# A nanobody against ribosomal protein uL15

A glutamate jutted from a short helix on our target, the bacterial large ribosomal subunit protein uL15. Around it lay more acidic side chains, a loop carrying a valine, and a tyrosine on a neighboring strand. Every structure here was computed, and every effect came from a model's assessment of the interface, with nothing measured.

The target sequence: MMTTRGGKGQTARSGKPHPYAGFEGGQMPLVRRVPKRGFTPPHRIPCAIVNLASLDQFEDGTVITPELLEGNGLVKSLKFPIKILGQGDVKKTFTIYVHRISESAKAKIEKAGGKVEVI

The starting nanobody: EVQLQASGGGLVQAGGSLRLSCAASGRTSDFLAIAWFRQAPGKEREFVTAIIWRYGGTSYTDSVKGRFTISRDNAKNTVYLEMNSLKPEDTAVYYCATGGARRPLRLPGPGSYEYWGQGTQVTVSS

Co-folded model of the target and the binder:
Amino acid sequence: MMTTRGGKGQTARSGKPHPYAGFEGGQMPLVRRVPKRGFTPPHRIPCAIVNLASLDQFEDGTVITPELLEGNGLVKSLKFPIKILGQGDVKKTFTIYVHRISESAKAKIEKAGGKVEVI
Amino acid sequence: EVQLQASGGGLVQAGGSLRLSCAASGRTSDFLAIAWFRQAPGKEREFVTAIIWRYGGTSYTDSVKGRFTISRDNAKNTVYLEMNSLKPEDTAVYYCATGGARRPLRLPGPGSYEYWGQGTQVTVSS
């Protein structure tokens, strides 16, 4: 009988439906479940990321612009669009000019009385 | 080296209108915002309105919303303030001011503005 799987026998059929955290299964050990670093989806323009928490260094009422973010080291250059993400909280009232912003970040800024203009 | 020239003030009856101009010269690429402040006798300078030069966004103090309109003409490096429905309490010396783009700027805070024009007097009679 041909057994392409050597002493593995017949299984096939049922095969291994789900190897588990397992030892033998070929199914994902921890390494395979770790997200790959550096994966960038194709066809996206990279954005410089700024989290809301990093804006706390500025005084209440400050106008936040790409130029201010670059001048204060929060972004490395102005070559790429800047996106603000909602990590952190904001209590200060900012007027923000930015290329992109997550919905959660925008909601937090507006709840604090600030204003966001997408440019 | 930045210079601002405010003009267009005058005497007007209540309900009337005026248009102020703020002409900027010098290193205009450094402007973040041009703002109008006003100072009545015996009072501190107070914020009236501002425009973000590069992005066009505007802000107004509550007492002038709906009556005042700020606008810009980038080709002339000039900002205008159209003041309508003027009231005696609008009487003040009006100043325009600007601050740099890479330094923090608080729109209503006069201490954030590096360059100030000479004032122009607006007097609204009842």
């Amino acid at each position: 009988m041909m057994t392409t799987r050597g002493g593995k026998g017949q299984t096939a059929r049922s095969g291994k439906p789900h190897p588990y955290a397992g030892f033998e299964g070929g199914q994902m050990p921890l390494v395979r479940r770790v997200p790959k670093r550096g994966f960038t989806p194709p066809h996206r323009i990279p954005c410089a990321i700024v989290n809301l928490a990093s804006l706390d260094q500025f005084e209440d009422g400050t106008v936040i612009t790409p130029e201010l973010l670059e001048g204060n080291g929060l972004v490395k250059s102005l070559k790429f669009p800047i996106k603000i993400l909602g990590q952190g909280d904001v209590k200060k009232t900012f007027t923000i000019y930015v290329h992109r912003i997550s919905e959660s970040a925008k909601a937090k800024i507006e709840k604090a009385g600030g204003k966001v203009e997408v440019i | 080296e930045v210079q601002l020239q405010a003009s267009g003030g005058g005497l007007v009856q209540a309900g009337g209108s005026l248009r102020l101009s703020c002409a900027a010269s010098g290193r205009t690429s450094d402007f973040l915002a041009i703002a109008w402040f006003r100072q009545a006798p015996g009072k501190e300078r107070e914020f009236v309105t501002a425009i973000i030069w590069r992005y066009g966004g505007t802000s107004y103090t509550d007492s002038v919303k709906g009556r005042f309109t700020i606008s810009r003409d980038n080709a002339k490096n000039t900002v205008y303030l159209e003041m309508n429905s003027l009231k005696p309490e609008d009487t003040a010396v009006y100043y325009c001011a600007t601050g740099g783009a890479r330094r923090p700027l608080r729109l209503p805070g006069p201490g954030s503005y590096e360059y100030w024009g000479q004032g122009t007097q607006v007097t609204v009679s009842s």

Numbering ran sequentially along each chain, without an antibody scheme. That glutamate was the target's Glu67, met at the start by Arg54 and Tyr55 of the nanobody's CDR2, while CDR3 reached from the target's Glu59 to its Glu70. Each candidate was built on the best design so far, the reference, and compared with it.

## CDR3 along the Val63 loop

The first candidate had glutamate in place of Leu105, and predicted affinity fell sharply. This CDR3 leucine had formed a backbone-to-backbone hydrogen bond with the target's Val63, but the variant could not be docked with confidence. A negative charge was plausibly unwelcome on so acidic a surface.

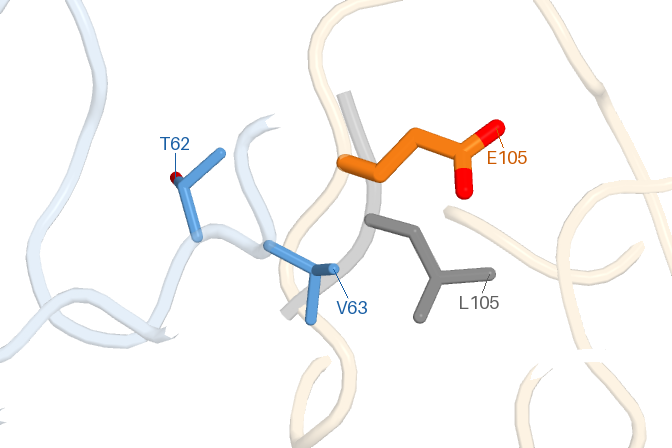
Glutamate in place of Leu105 near the target's Thr62 and Val63, with the old side chain gray, the new one orange and target residues blue. Dashes in these pictures mark polar contacts in a single prediction; some don't hold up in repeat predictions, and the text doesn't count them.

With phenylalanine in place of Leu107, the modelled interface improved. Both side chains rested on the target's Val63, which the broader ring may have covered more fully. Elsewhere, the nanobody's Arg102 gained packing against the target's Glu67 and Gly71, while its Thr58 lost a hydrogen bond to the target's Lys115. This candidate became the reference.

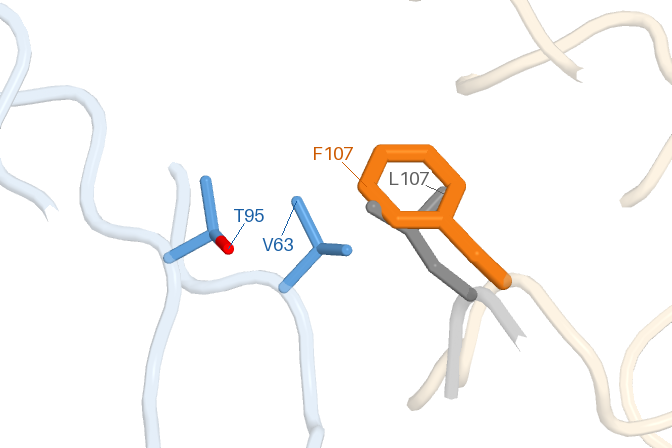
Phenylalanine in place of Leu107, with the target's Val63 and Thr95.

## CDR2 and CDR3 around Val63 and Tyr97

Valine in place of Ile52, methionine in place of Tyr55 and histidine in place of Leu105 together ranked far worse. No reliable pose emerged. In the reference, Ile52 had touched the target's Tyr97, and Tyr55 had spanned its Thr65, Pro66, Tyr97 and Ile119 while hydrogen-bonding to Glu67. Methionine could not supply that hydroxyl, though no single substitution could be blamed.

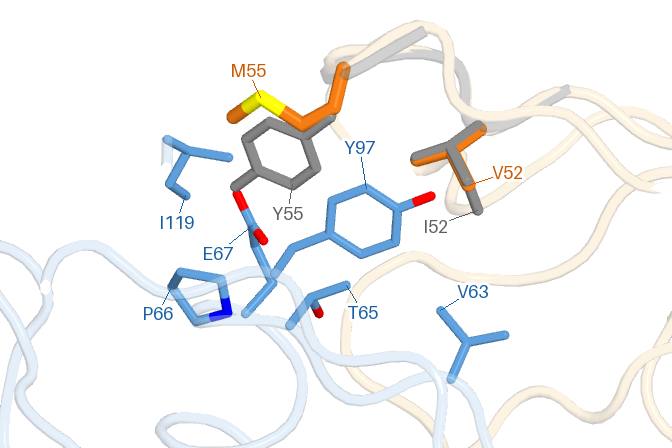
Methionine in place of Tyr55 and valine in place of Ile52, laid onto the reference pose beside the target's Val63, Glu67, Tyr97 and Ile119.

Leucine in place of Ile52 left predicted affinity about the same. Either isomer packed against the target's Tyr97, suggesting some tolerance of shape, although the nanobody's Leu32 lost touch with the target's Val63. The reference stayed.

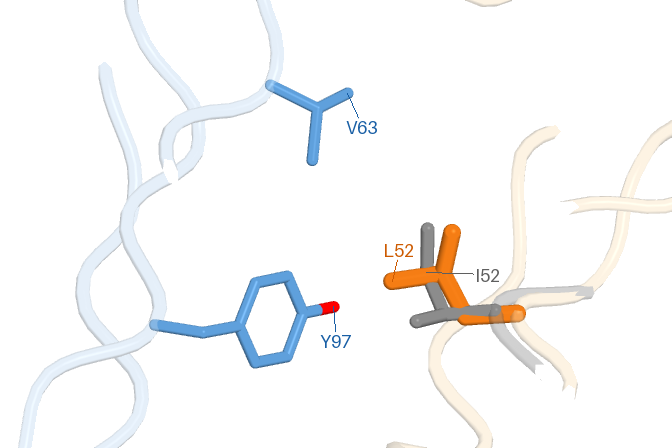
Leucine in place of Ile52, with the target's Val63 and Tyr97.

Next came arginine in place of Leu105, and predicted affinity decreased. The backbone hydrogen bond to the target's Val63 survived, so the contacts did not explain the drop. With both charges now having fared poorly, the position seemed to prefer a nonpolar side chain.

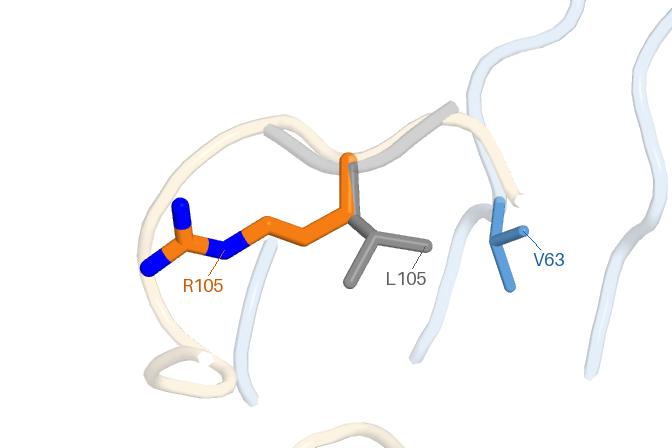
Arginine in place of Leu105, beside the target's Val63.

## The helix face

A candidate with leucine in place of Ala101, glycine in place of Arg102 and glycine in place of Pro110 ranked worse. Leucine packed on the target's Glu67 as alanine had, and position 110 made no lasting contact either way. Gly102, however, only grazed the helix, giving up the arginine's packing and its salt bridge to the target's Glu70. That loss was a likely cause, though the added glycines may also have loosened CDR3.

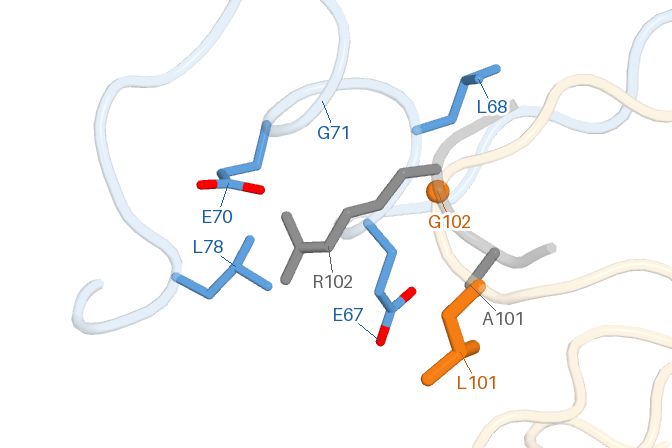
Glycine in place of Arg102 and leucine in place of Ala101, with the target's Glu67, Leu68, Glu70 and Gly71.

Predicted affinity rose with leucine in place of Gly100 and leucine in place of Ala101. Position 101 still lay against the target's Glu67, and position 100 still had no steady partner. The larger side chains may have filled space or steadied the loop, but the contacts showed no clear reason. Both were carried forward.

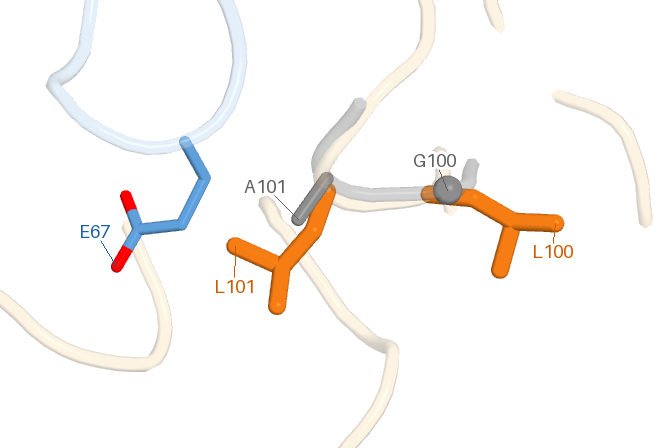
Leucine in place of Ala101 and of Gly100, near the target's Glu67.

Serine in place of Arg54, with leucine in place of Phe107, made the modelled interface deteriorate. Serine lost the salt bridge to the target's Glu67, and leucine kept the target's Val63 but no longer reached Thr95. A salt bridge gained between the nanobody's Arg106 and the target's Glu59 evidently did not compensate. The reference was unchanged.

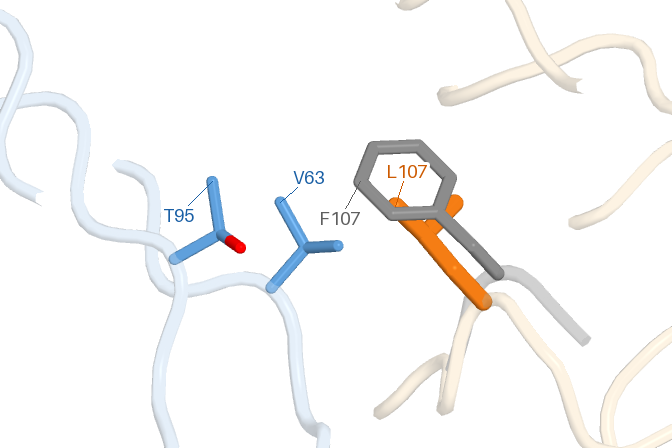
Leucine in place of Phe107, with the target's Val63 and Thr95.

## The aromatic positions and their neighbors

For leucine in place of Tyr55 and leucine in place of Phe107, predicted affinity fell steeply. Leu55 still touched the target's Tyr97 and Ile119, but lost Thr65, Pro66 and the hydrogen bond to Glu67. Leu107 gained a backbone hydrogen bond to the target's Gly61 while losing Thr95. The previous candidate had shared Leu107 and suffered less, which suggested that Tyr55 mattered considerably.

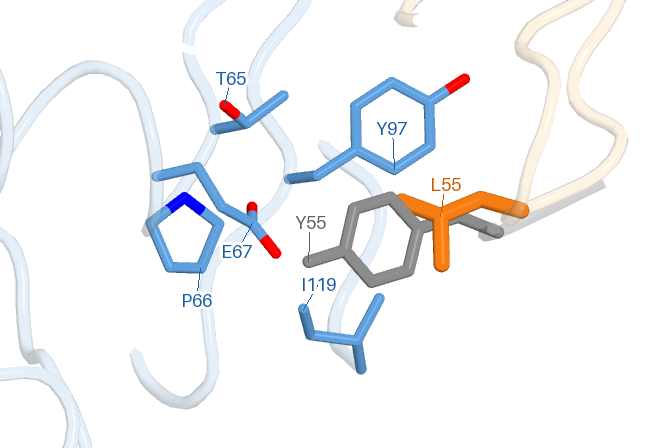
Leucine in place of Tyr55, with the target's Thr65, Pro66, Glu67, Tyr97 and Ile119.

Then came methionine in place of Arg102, histidine in place of Arg106 and tyrosine in place of Phe107, a combination that ranked far worse. Methionine kept the packing on the target's Glu67 but had no charge for Glu70. Histidine traded a hydrogen bond to the target's Asp60 backbone for one to Thr62, and tyrosine gained one to the target's Tyr97. Perhaps these could not offset removing two positive charges beside an acidic surface.

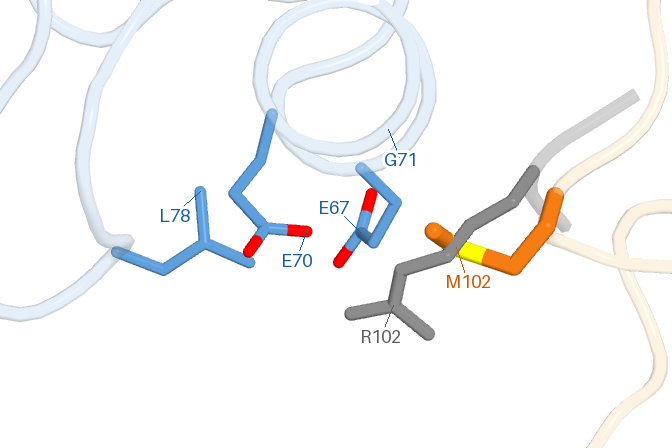
Methionine in place of Arg102, with the target's Glu67, Glu70, Gly71 and Leu78.

The modelled interface deteriorated badly with phenylalanine in place of Leu32, asparagine in place of Tyr55 and phenylalanine in place of Arg103. No dependable binding arrangement was predicted. Leu32 and Arg103 had only brushed the target, so losing the broadly engaged tyrosine was the natural suspect, though the new rings might also have crowded the interface.

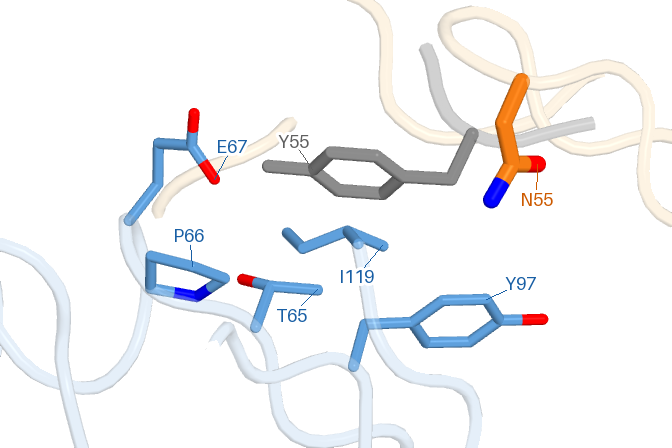
Asparagine in place of Tyr55, with the target's Thr65, Pro66, Glu67, Tyr97 and Ile119.

## The rim and the helix contacts

With isoleucine in place of Phe31, leucine in place of Ile52 and alanine in place of Glu114, predicted affinity increased. Leu52 now packed on the target's Val63 as well as Tyr97, while positions 31 and 114 had no steady contact before or after. Leu52 alone had been neutral earlier, so it could not simply take the credit; shedding a negative charge may have helped. All three entered the reference.

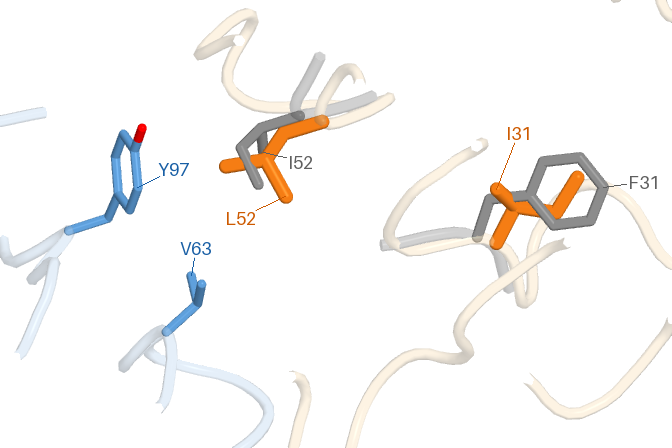
Leucine in place of Ile52 and isoleucine in place of Phe31, with the target's Val63 and Tyr97.

Tyrosine in place of Arg102 and aspartate in place of Ser112 ranked about level with the reference, and were not kept. Tyrosine packed on the target's Glu67 and Glu70, exchanging the salt bridge to Glu70 for a hydrogen bond, while position 112 stayed out of contact. A long hydrogen-bond donor apparently could stand in for arginine.

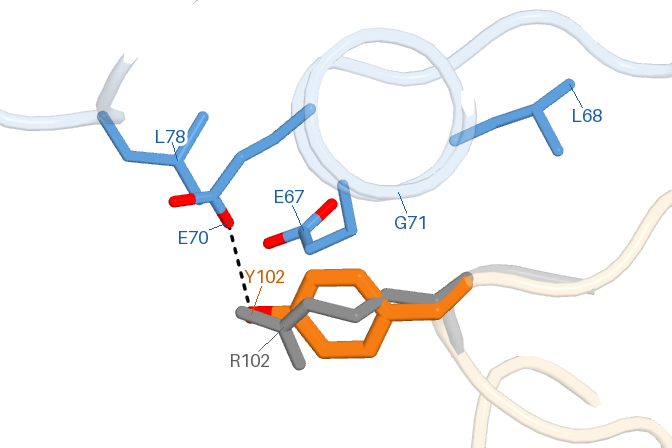
Tyrosine in place of Arg102, with the target's Glu67, Leu68, Glu70 and Gly71.

Lysine in place of Pro104 lowered predicted affinity. The proline had sat on the target's Leu68, whereas lysine lay against its Phe58 instead. A flexible, charged side chain probably replaced that compact nonpolar contact poorly, and may have relaxed the loop.

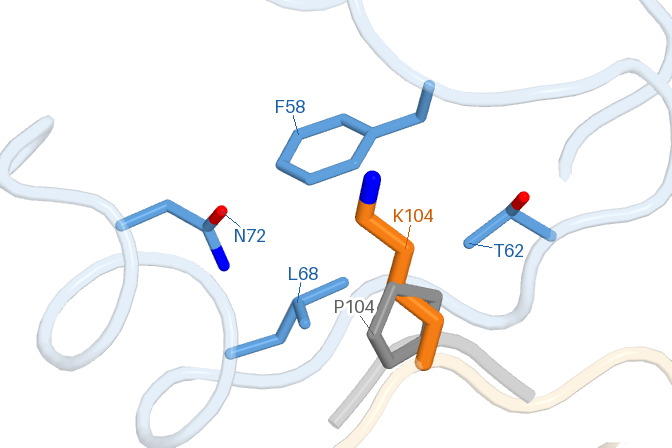
Lysine in place of Pro104, with the target's Phe58, Thr62, Leu68 and Asn72.

A candidate carrying serine in place of Arg54, tyrosine in place of Arg102 and glycine in place of Pro110 ranked worse. Tyrosine again hydrogen-bonded to the target's Glu70, and serine again lost the salt bridge to Glu67. Since Tyr102 had been tolerated earlier, suspicion fell on that lost bridge or on added flexibility at position 110.

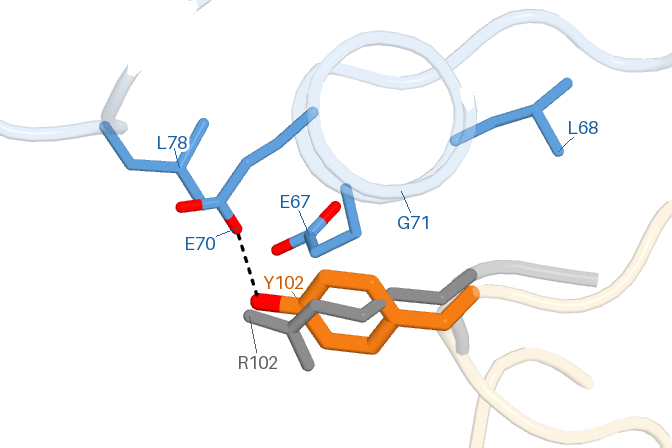
Tyrosine in place of Arg102, with the target's Glu67, Glu70, Gly71 and Leu78.

## The whole interface

The best design was the twelfth candidate, which carried Ile31, Leu52, Leu100, Leu101, Phe107 and Ala114. It ranked far better than the start, with a confidently predicted interface.

Its sequence: EVQLQASGGGLVQAGGSLRLSCAASGRTSDILAIAWFRQAPGKEREFVTAILWRYGGTSYTDSVKGRFTISRDNAKNTVYLEMNSLKPEDTAVYYCATGLLRRPLRFPGPGSYAYWGQGTQVTVSS

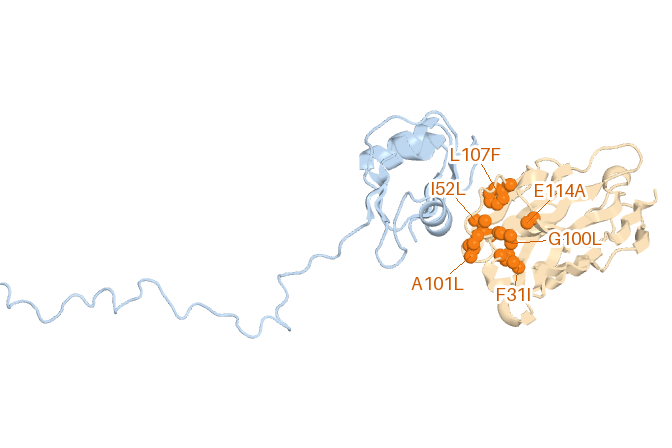
The final complex, with the target pale blue, the nanobody pale orange and side chains that differ from the start as orange spheres.

The predictions favored a nonpolar cover for the target's Val63, supplied by the nanobody's Leu52, Leu105 and Phe107, along with a backbone hydrogen bond from position 105. Beside it, they favored Pro104 against the target's Leu68 and Leu101 against Glu67.

They also favored polar partners for the target's acidic residues: Arg54 for Glu67, arginine or tyrosine at 102 for Glu70, and Arg106 near Glu59 and Asp60. The nanobody's Tyr55 served both needs, packing its ring on the target's Thr65, Tyr97 and Ile119 while hydrogen-bonding to Glu67.

The clearest things to avoid were either charge at 105 and lysine at 104. Candidates that replaced Tyr55, shortened Arg54 or removed the hydrogen-bond donor at 102 also consistently ranked worse, although those substitutions always came with others.